Mutating an antibody Fv against a Dyella pathogenicity locus protein

The target is a pathogenicity locus protein from Dyella, or possibly one domain of it.

Target sequence: MEQFSDWERGCLLDVPGIGLAVVSRLEQIGICTLDQLADAEVDDVLLQISTLLGAACWRTSPQARVAVMLAVALARHSAPLASSR

Starting Fv: VH: DVQLQESGPSLVKPSQTLSLTCSVTGDSVTSFLWSWIRKFPGNRLEYMGYVFVDELTIYNPSLKSRISITRDTSKNQYYLDLNSVTTEDTATYYCANGSDSYWGQGTLVTVSA VL: DIVLTQSPATLSVTPGNSVSLSCRASQSVNSMLHWYQQKSHESPRLLIKAASFLASGIPSRFSGSGSGTDFTLSINSVETEDFGMYFCQQRDEFPSTFGGGTKLEIK

Backbone model:
């Protein structure tokens, strides 16, 4: 299973509302870089994670939606900086 | 060497809007996120919310629609507006960076008639 | 909201002795727990990040342990500058929340 780099993981976890569980679930659905996350859509990510977990209640959680929304926003903000490297 | 400093009135009357400014040096307010935290008498801390990338804002539900956090990139400042204050909003208000590793010195705001 | 309960509320200690401060969460916060020190008339100072990671510039006599719901801040051989308030903060779920604090005072 591919994982976010230590730097990318640190960026995600510094956002209040993005916890370790959300980061792990992104990796489990195959999102392991901020570049990949920047291309994602919040509703698609929520669907993929809820399908993987078989947990309908997770996809309706306000905390889960906020966490994914913040993660995608972070990634889209960071992608231009990462691509210039 | 990021430094944050709160400024604004120390006394606000009930029903008015509490407005505070955080001035930031050593980093840009356009990067990452910038938060407001308050400490009530009796040492209870409350995370109020933050402004994030792309002008996204995240607010503590306990404050509902009373709170607004904004920023001005030309002045490298961000702001707290808290509407319809009551005496229960009396607290020391802190601004802080996104990792909560740099905090301002805090400013006491008293809400009193 | 996740409730953090710190105990004891006040801890009296003679300098040179070691102490442990407790923070318990109402649900798992994994390792997403920070510890702060706040002295009178000062802003909070980050001591421990993510349960056990010592923040930059913090003396090694401070350490943190725990995961899930039970967390401990340890101070080995308390010094006079260590007296003050200590708060835990969870950042696993929004809104981020703080414990009620432990006052560390001279015995």
């Amino acid at each position: 299973m591919e994982q976010f780099s230590d730097w990318e993981r640190g960026c995600l976890l510094d956002v209040p509302g993005i916890g370790l569980a959300v980061v792990s679930r992104l990796e489990q659905i195959g999102i392991c870089t901020l570049d990949q996350l920047a291309d994602a859509e919040v509703d698609d990510v929520l669907l993929q994670i809820s399908t993987l977990l078989g947990a309908a209640c997770w996809r309706t959680s306000p905390q889960a939606r906020v966490a994914v929304m913040l993660a995608v926003a972070l990634a889209r903000h960071s992608a231009p900086l990462a691509s210039s490297r | 060497d990021v430094q944050l400093q709160e400024s604004g009135p120390s006394l606000v009357k009930p029903s008015q809007t509490l407005s505070l400014t955080c001035s930031v040096t050593g980093d840009s307010v356009t990067s990452f996120l910038w938060s407001w935290i308050r400490k009530f008498p009796g040492n209870r801390l409350e995370y109020m919310g933050y402004v994030f990338v792309d002008e996204l804002t995240i607010y503590n539900p306990s404050l509902k629609s009373r709170i607004s956090i904004t920023r001005d990139t030309s002045k490298n400042q961000y702001y707290l507006d808290l509407n319809s204050v009551t005496t229960e909003d009396t607290a020391t208000y802190y601004c802080a960076n996104g990792s909560d590793s740099y905090w301002g010195q805090g400013t006491l705001v008293t809400v009193s008639a | 909201d996740i409730v953090l309960t710190q105990s004891p509320a006040t801890l009296s200690v003679t300098p040179g002795n070691s102490v442990s401060l407790s923070c318990r969460a109402s649900q798992s916060v994994n390792s997403m727990l920070h510890w702060y020190q706040q002295k009178s008339h000062e802003s909070p100072r980050l001591l421990i990040k993510a349960a056990s990671f010592l923040a930059s510039g913090i003396p090694s006599r401070f350490s943190g342990s725990g995961s899930g719901t039970d967390f401990t801040l340890s101070i080995n051989s308390v010094e006079t500058e260590d007296f003050g308030m200590y708060f835990c903060q969870q950042r696993d779920e929004f809104p981020s929340t703080f414990g009620g604090g432990t006052k560390l005072e001279i015995k």

The site comprises the target's V15–G19 loop, flanking helical residues such as D14 and L20, and a helical surface running from Q63 to H77. Numbering is sequential along each chain, not by an antibody scheme. All structures and outcomes here are computed rather than measured, and real binding may differ. Each mutant is compared with the parent, the best design so far.

1. Heavy-chain F32 rests on target D14, V15 and L74, and heavy-chain V53 on A73 and H77. Suppose someone swaps in heavy-chain F32W+V53L. Would that be an upgrade? Result: No, a predicted wash, and the parent stays. The tryptophan adds target C11, while the leucine loses A73. Heavy-chain L56 gains target L70 and A73, but light-chain K49 loses its salt bridge to target D14, so gains and losses may cancel.

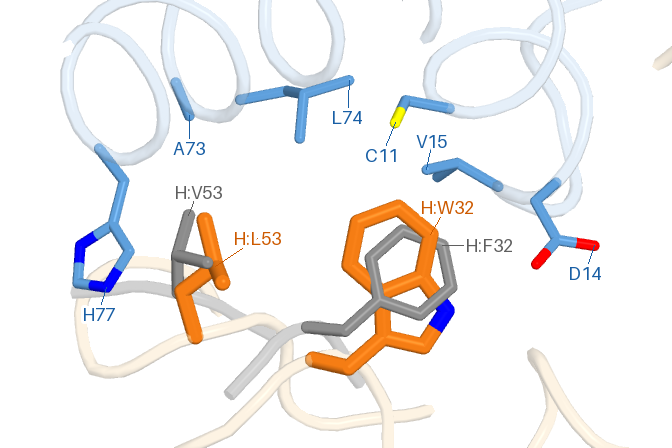
Heavy-chain F32W+V53L, with old side chains gray, new ones orange, and target C11, D14, V15, A73, L74 and H77 blue. Each close-up shows one of several predicted models, with close polar atoms joined by dashes; some don't hold up in repeat predictions, and the text doesn't count them.

2. Heavy-chain Y50 hydrogen-bonds to the target's P16 backbone and lies against P16 and L70. Heavy-chain T30 and S99 and light-chain S31 graze target H77, D14 and L20, respectively. Is heavy-chain T30D+Y50W+S99G with light-chain S31G better, worse or the same? Result: Worse, by prediction. The tryptophan keeps only target L70, and neighbouring heavy-chain F52 loses target V15 and L70. The larger ring may crowd this patch, though its effect is not isolated.

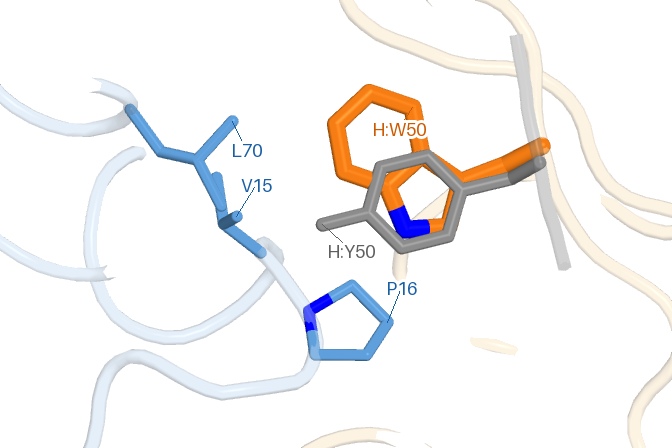
Heavy-chain Y50W with target V15, P16 and L70.

3. Heavy-chain L33 contacts target V15 and P16, while heavy-chain D54 has no steady partner. Light-chain N30 meets target L20, and light-chain F94 meets P16. Would heavy-chain L33I+D54H with light-chain N30D+F94L be a stronger or weaker candidate? Result: Far stronger in the model, and it becomes the parent. Light-chain L94 covers target P16 and G17, and light-chain R91 gains a backbone-to-backbone hydrogen bond with G17. The isoleucine keeps target V15, the aspartate keeps L20, and the histidine finds no steady contact. Leucine may let the loops fit closer, but the four mutations share the credit.

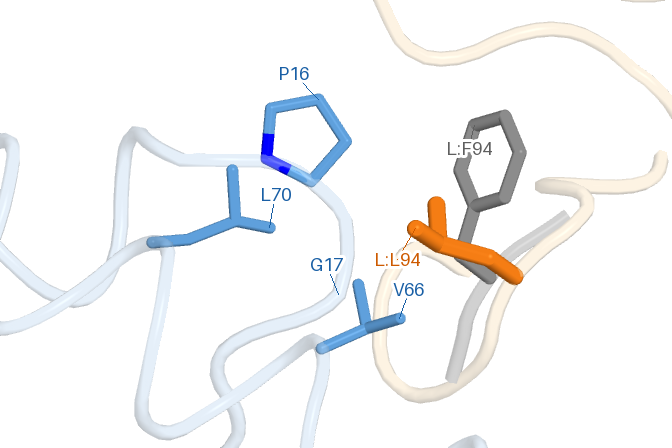
Light-chain F94L with target P16, G17, V66 and L70.

4. Heavy-chain F52 sits on target V15, L70 and L74, and light-chain D92 skims target G17 through L20. Does heavy-chain F52D with light-chain D92N make a better or worse binder? Result: A far worse predicted binder. No reliable complex emerges. The likely cause is putting a charge where an aromatic ring covers a hydrophobic patch.

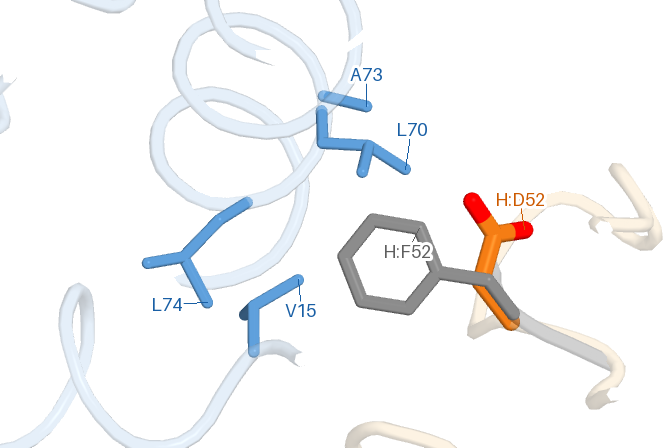
Heavy-chain F52D, laid onto the parent's pose, with target V15, L70, A73 and L74.

5. Heavy-chain F32 contacts target L74 and H77, and heavy-chain I58 contacts L70. Light-chain D30 leans on target L20, which light-chain S31 only brushes. Does heavy-chain F32L+I58D with light-chain D30H+S31R do anything to binding? Result: Yes, it greatly weakens predicted binding. The pose is too uncertain to read contacts from. Aspartate beside hydrophobic target L70 is one plausible culprit among the four changes.

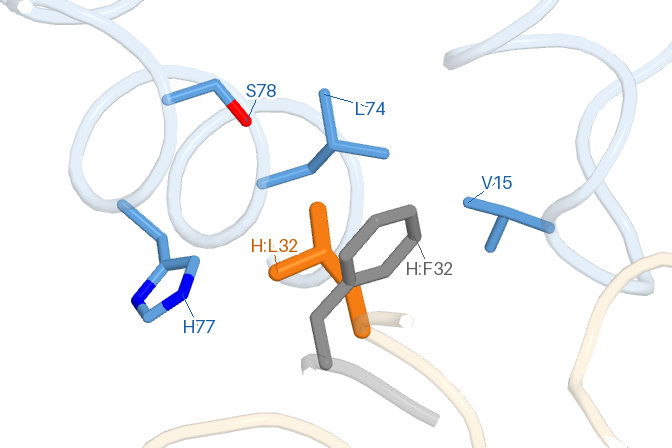
Heavy-chain F32L with target V15, L74, H77 and S78.

6. Heavy-chain I33 touches target V15, and light-chain L94 touches P16 and G17. Suppose someone swaps in heavy-chain I33L with light-chain L94K. Would that be an upgrade? Result: No, a large predicted downgrade. The Fv has no dependable placement. Since the starting design tolerates heavy-chain L33, suspicion falls on the lysine, whose charge probably suits the target's proline poorly.

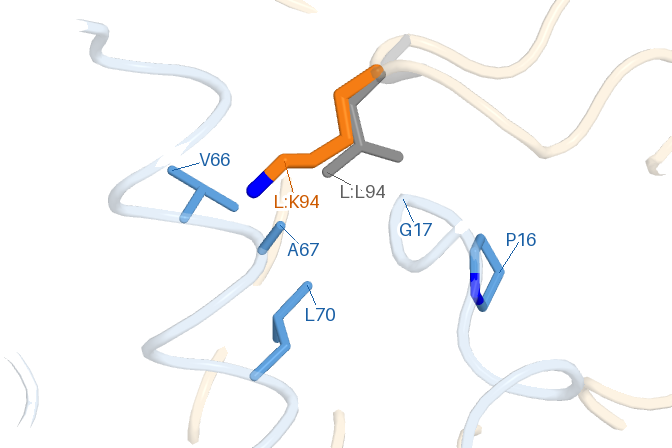
Light-chain L94K, laid onto the parent's pose, with target P16, G17, V66, A67 and L70.

7. Heavy-chain F52 covers target V15, L70 and L74, and heavy-chain S99 grazes D14. Light-chain D30 and, faintly, S31 meet target L20. Is heavy-chain F52Y+S99D with light-chain D30S+S31Q better, worse or the same? Result: Far worse, as modelled. The tyrosine retains only target L70, and the new aspartate presses against target D14. The glutamine takes over contact with target L20. Lost hydrophobic packing and repulsion between like charges probably both contribute.

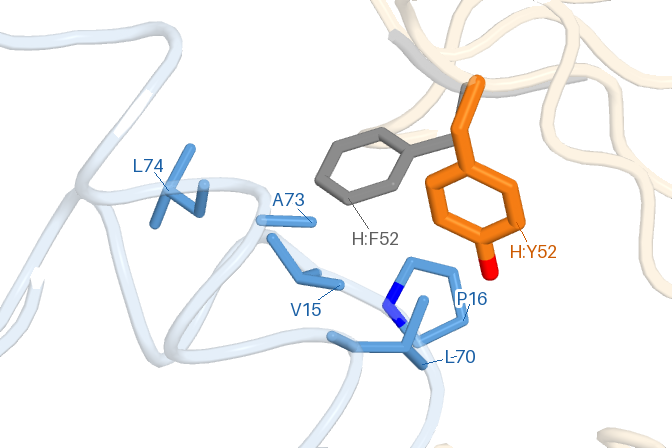
Heavy-chain F52Y with target V15, P16, L70, A73 and L74.

8. Heavy-chain V53 lies against target A73 and H77, and light-chain L94 against P16 and G17. Would heavy-chain V53I with light-chain L94F be a stronger or weaker candidate? Result: Far weaker, by prediction. The isoleucine loses target A73, the phenylalanine loses G17, and light-chain M32 leaves target G19. Mutant 1 loses the same A73 contact without an overall penalty, which suggests that leucine at light-chain 94 matters more.

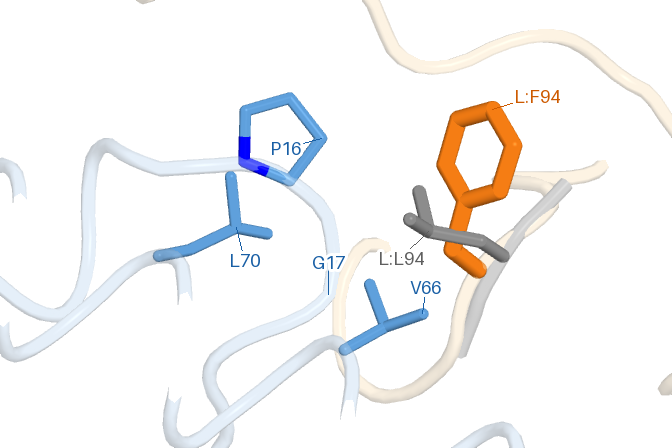
Light-chain L94F with target P16, G17, V66 and L70.

9. Heavy-chain Y50 rests on target P16 and hydrogen-bonds to its backbone, while light-chain D30 contacts target L20. Does heavy-chain Y50F with light-chain D30S make a better or worse binder? Result: Neither; predicted binding is comparable, and the parent stays. The ring keeps target P16 without the hydrogen bond, and the serine only skims L20. Heavy-chain I33 gains target D14 and P16, and heavy-chain H54 gains H77. Either the hydroxyl contributes little or these contacts compensate.

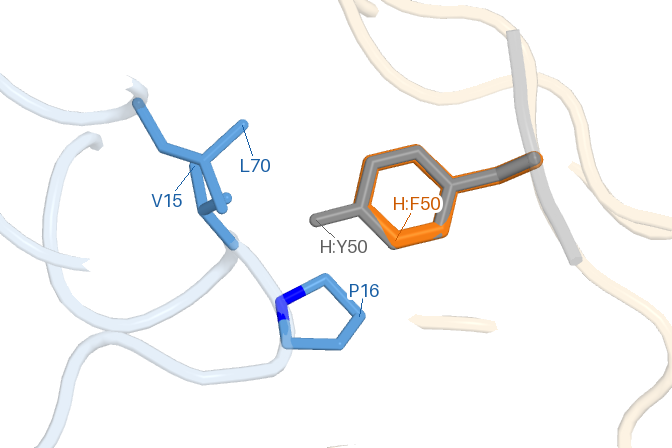
Heavy-chain Y50F with target V15, P16 and L70.

10. Light-chain R91 hydrogen-bonds to the target backbone at D14 and G17, and light-chain D92 brushes target G17 through L20. Does light-chain R91G+D92P do anything to binding? Result: Yes, it sharply weakens modelled binding. The bond to target G17 survives and heavy-chain S99 takes over bonding to D14, but light-chain M32 loses target G19. These shifts hardly explain so large a drop. Flexible glycine beside rigid proline may change the loop's preferred shape.

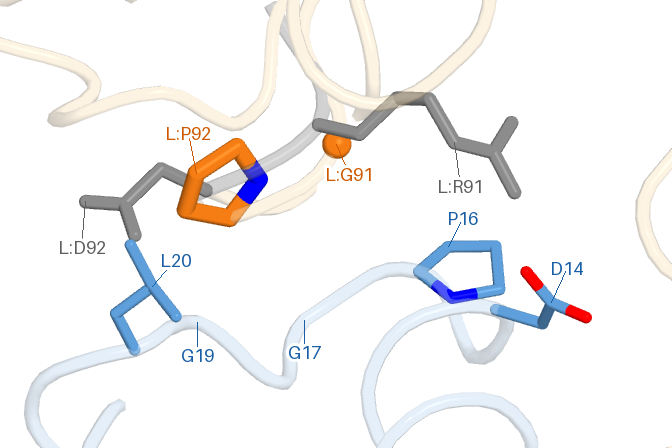
Light-chain R91G+D92P with target D14, P16, G17, G19 and L20.

11. Heavy-chain I33 contacts target V15, heavy-chain Y50 holds P16, and heavy-chain G98 grazes D14 and P16. Light-chain L94 covers target P16 and G17. Suppose someone swaps in heavy-chain I33V+Y50H+G98Y with light-chain L94G. Would that be an upgrade? Result: No, a steep computed downgrade. No trustworthy pose remains. Shrinking three side chains and adding a bulky one probably disrupts the pocket around the target loop.

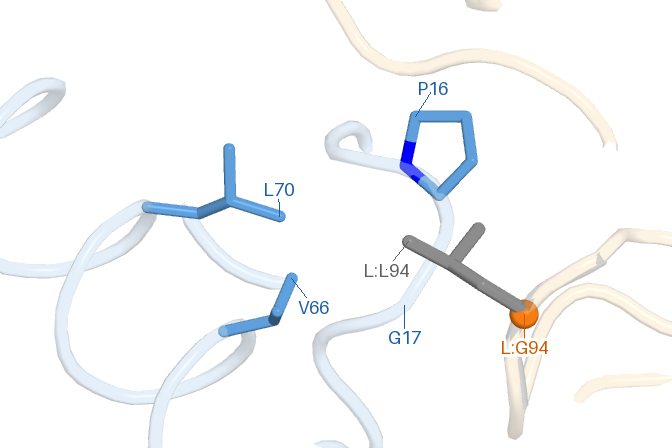
Light-chain L94G, laid onto the parent's pose, with target P16, G17, V66 and L70.

12. In the light chain, D30 meets target L20, M32 meets target L13 and G19, E93 meets target Q63, and L94 meets target P16 and G17. Is light-chain D30E+M32N+E93Y+L94Y better, worse or the same? Result: Far worse in the prediction. The glutamate and asparagine make only glancing contacts, and the tyrosines lie on target R59 and Q63. Heavy-chain I33 and I58 lose target V15 and L70, respectively, suggesting that the whole interface shifts.

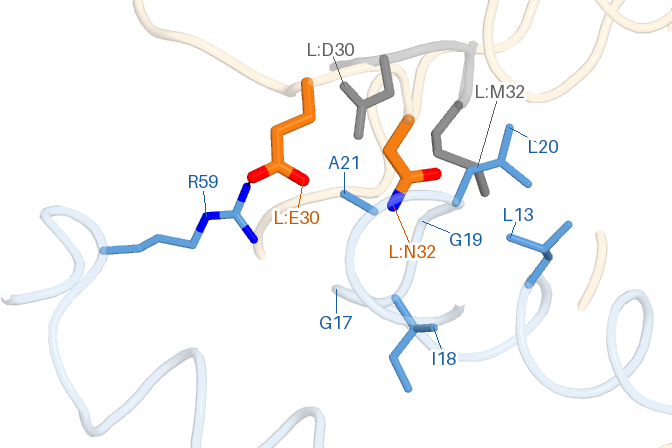
Light-chain D30E+M32N with target L13, G17 through A21, and R59.

13. Heavy-chain L56 rests on target M69, and heavy-chain G98 just reaches D14 and P16. Would heavy-chain L56R+G98N be a stronger or weaker candidate? Result: Far weaker, the model suggests. It cannot place the Fv with confidence. Arginine may suit the target methionine poorly, or heavy-chain 98 may lack room for a side chain, which would also fit mutant 11.

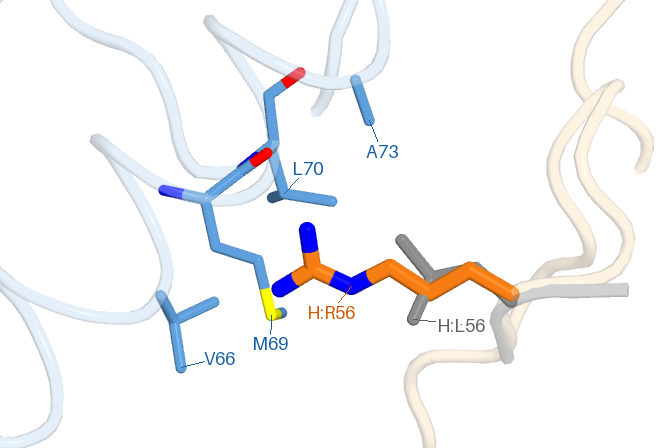
Heavy-chain L56R, laid onto the parent's pose, with target V66, M69, L70 and A73.

14. Heavy-chain F32 contacts target L74 and H77, and light-chain R91 bonds to the target backbone at D14 and G17. Does heavy-chain F32K with light-chain R91T make a better or worse binder? Result: A better predicted binder, and the new parent. The lysine keeps target L74. The threonine gives up the bond to target D14, keeps the one to G17 and nestles against P16. Heavy-chain H54 now contacts target A73 and H77 and hydrogen-bonds to the A73 backbone. A closer fit at both loop and helix may explain the gain, though neither mutation is tested alone.

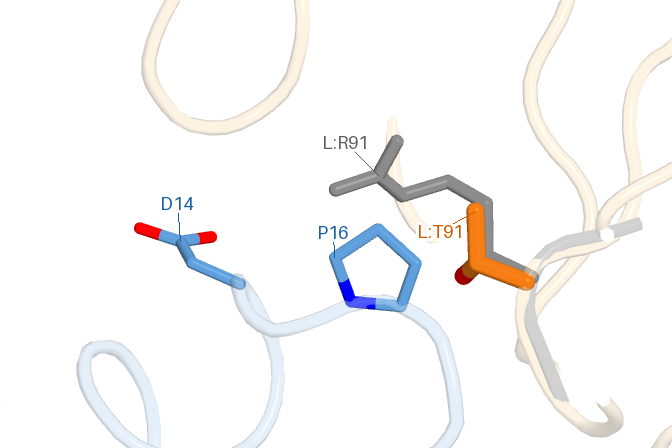
Light-chain R91T with target D14 and P16.

15. Heavy-chain T30 skims target H77, and heavy-chain L56 now only brushes A73. Does heavy-chain T30A+L56I do anything to binding? Result: Yes, it strengthens predicted binding, and both mutations are kept. The alanine still skims target H77, while the isoleucine settles against M69. Its different branching may improve hydrophobic packing, although the alanine could also contribute.

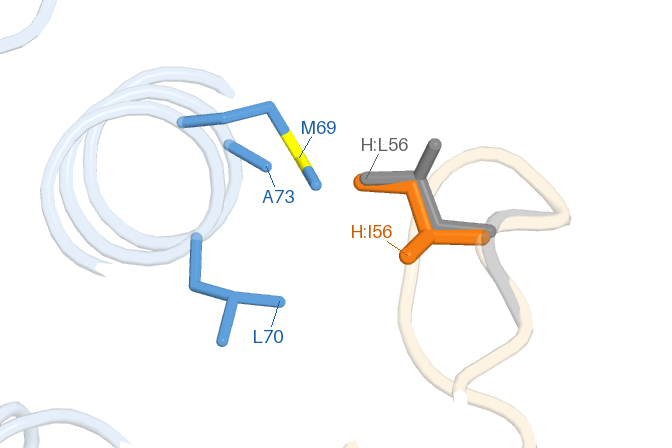
Heavy-chain L56I with target M69, L70 and A73.

Mutant 15 is the best design overall, with a confidently modelled interface and far better predicted binding than the start. It carries heavy-chain T30A+F32K+L33I+D54H+L56I and light-chain N30D+R91T+F94L.

Final Fv: VH: DVQLQESGPSLVKPSQTLSLTCSVTGDSVASKIWSWIRKFPGNRLEYMGYVFVHEITIYNPSLKSRISITRDTSKNQYYLDLNSVTTEDTATYYCANGSDSYWGQGTLVTVSA VL: DIVLTQSPATLSVTPGNSVSLSCRASQSVDSMLHWYQQKSHESPRLLIKAASFLASGIPSRFSGSGSGTDFTLSINSVETEDFGMYFCQQTDELPSTFGGGTKLEIK

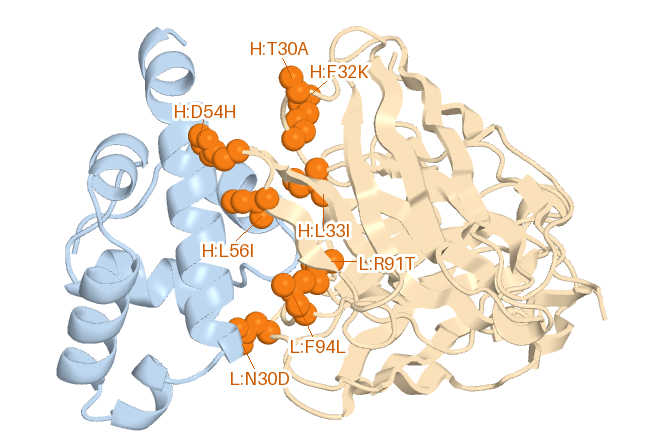
The final complex, with the target pale blue, the binder pale orange and side chains that differ from the start as orange spheres.

The predictions favor a close, largely nonpolar fit around the target's V15–G17. That means an aliphatic residue at heavy-chain 33, tyrosine or phenylalanine at heavy-chain 50, leucine at light-chain 94, and a residue such as threonine at light-chain 91, whose backbone bonds to target G17. Nearby, light-chain M32 covers target L13 and G19, and light-chain K49 pairs with target D14.

Along the target's M69–H77 helix, they favor hydrophobic heavy-chain F52, V53, I56 and I58, with heavy-chain H54 hydrogen-bonding to the target backbone at A73 and H77.

The cautions are inferred from combined mutations. The predictions disfavor charge at heavy-chain 52, 56 or 58 or light-chain 94, an acid facing target D14, added bulk at heavy-chain 50 or 98, an aromatic ring or glycine at light-chain 94, and glycine–proline at light-chain 91–92.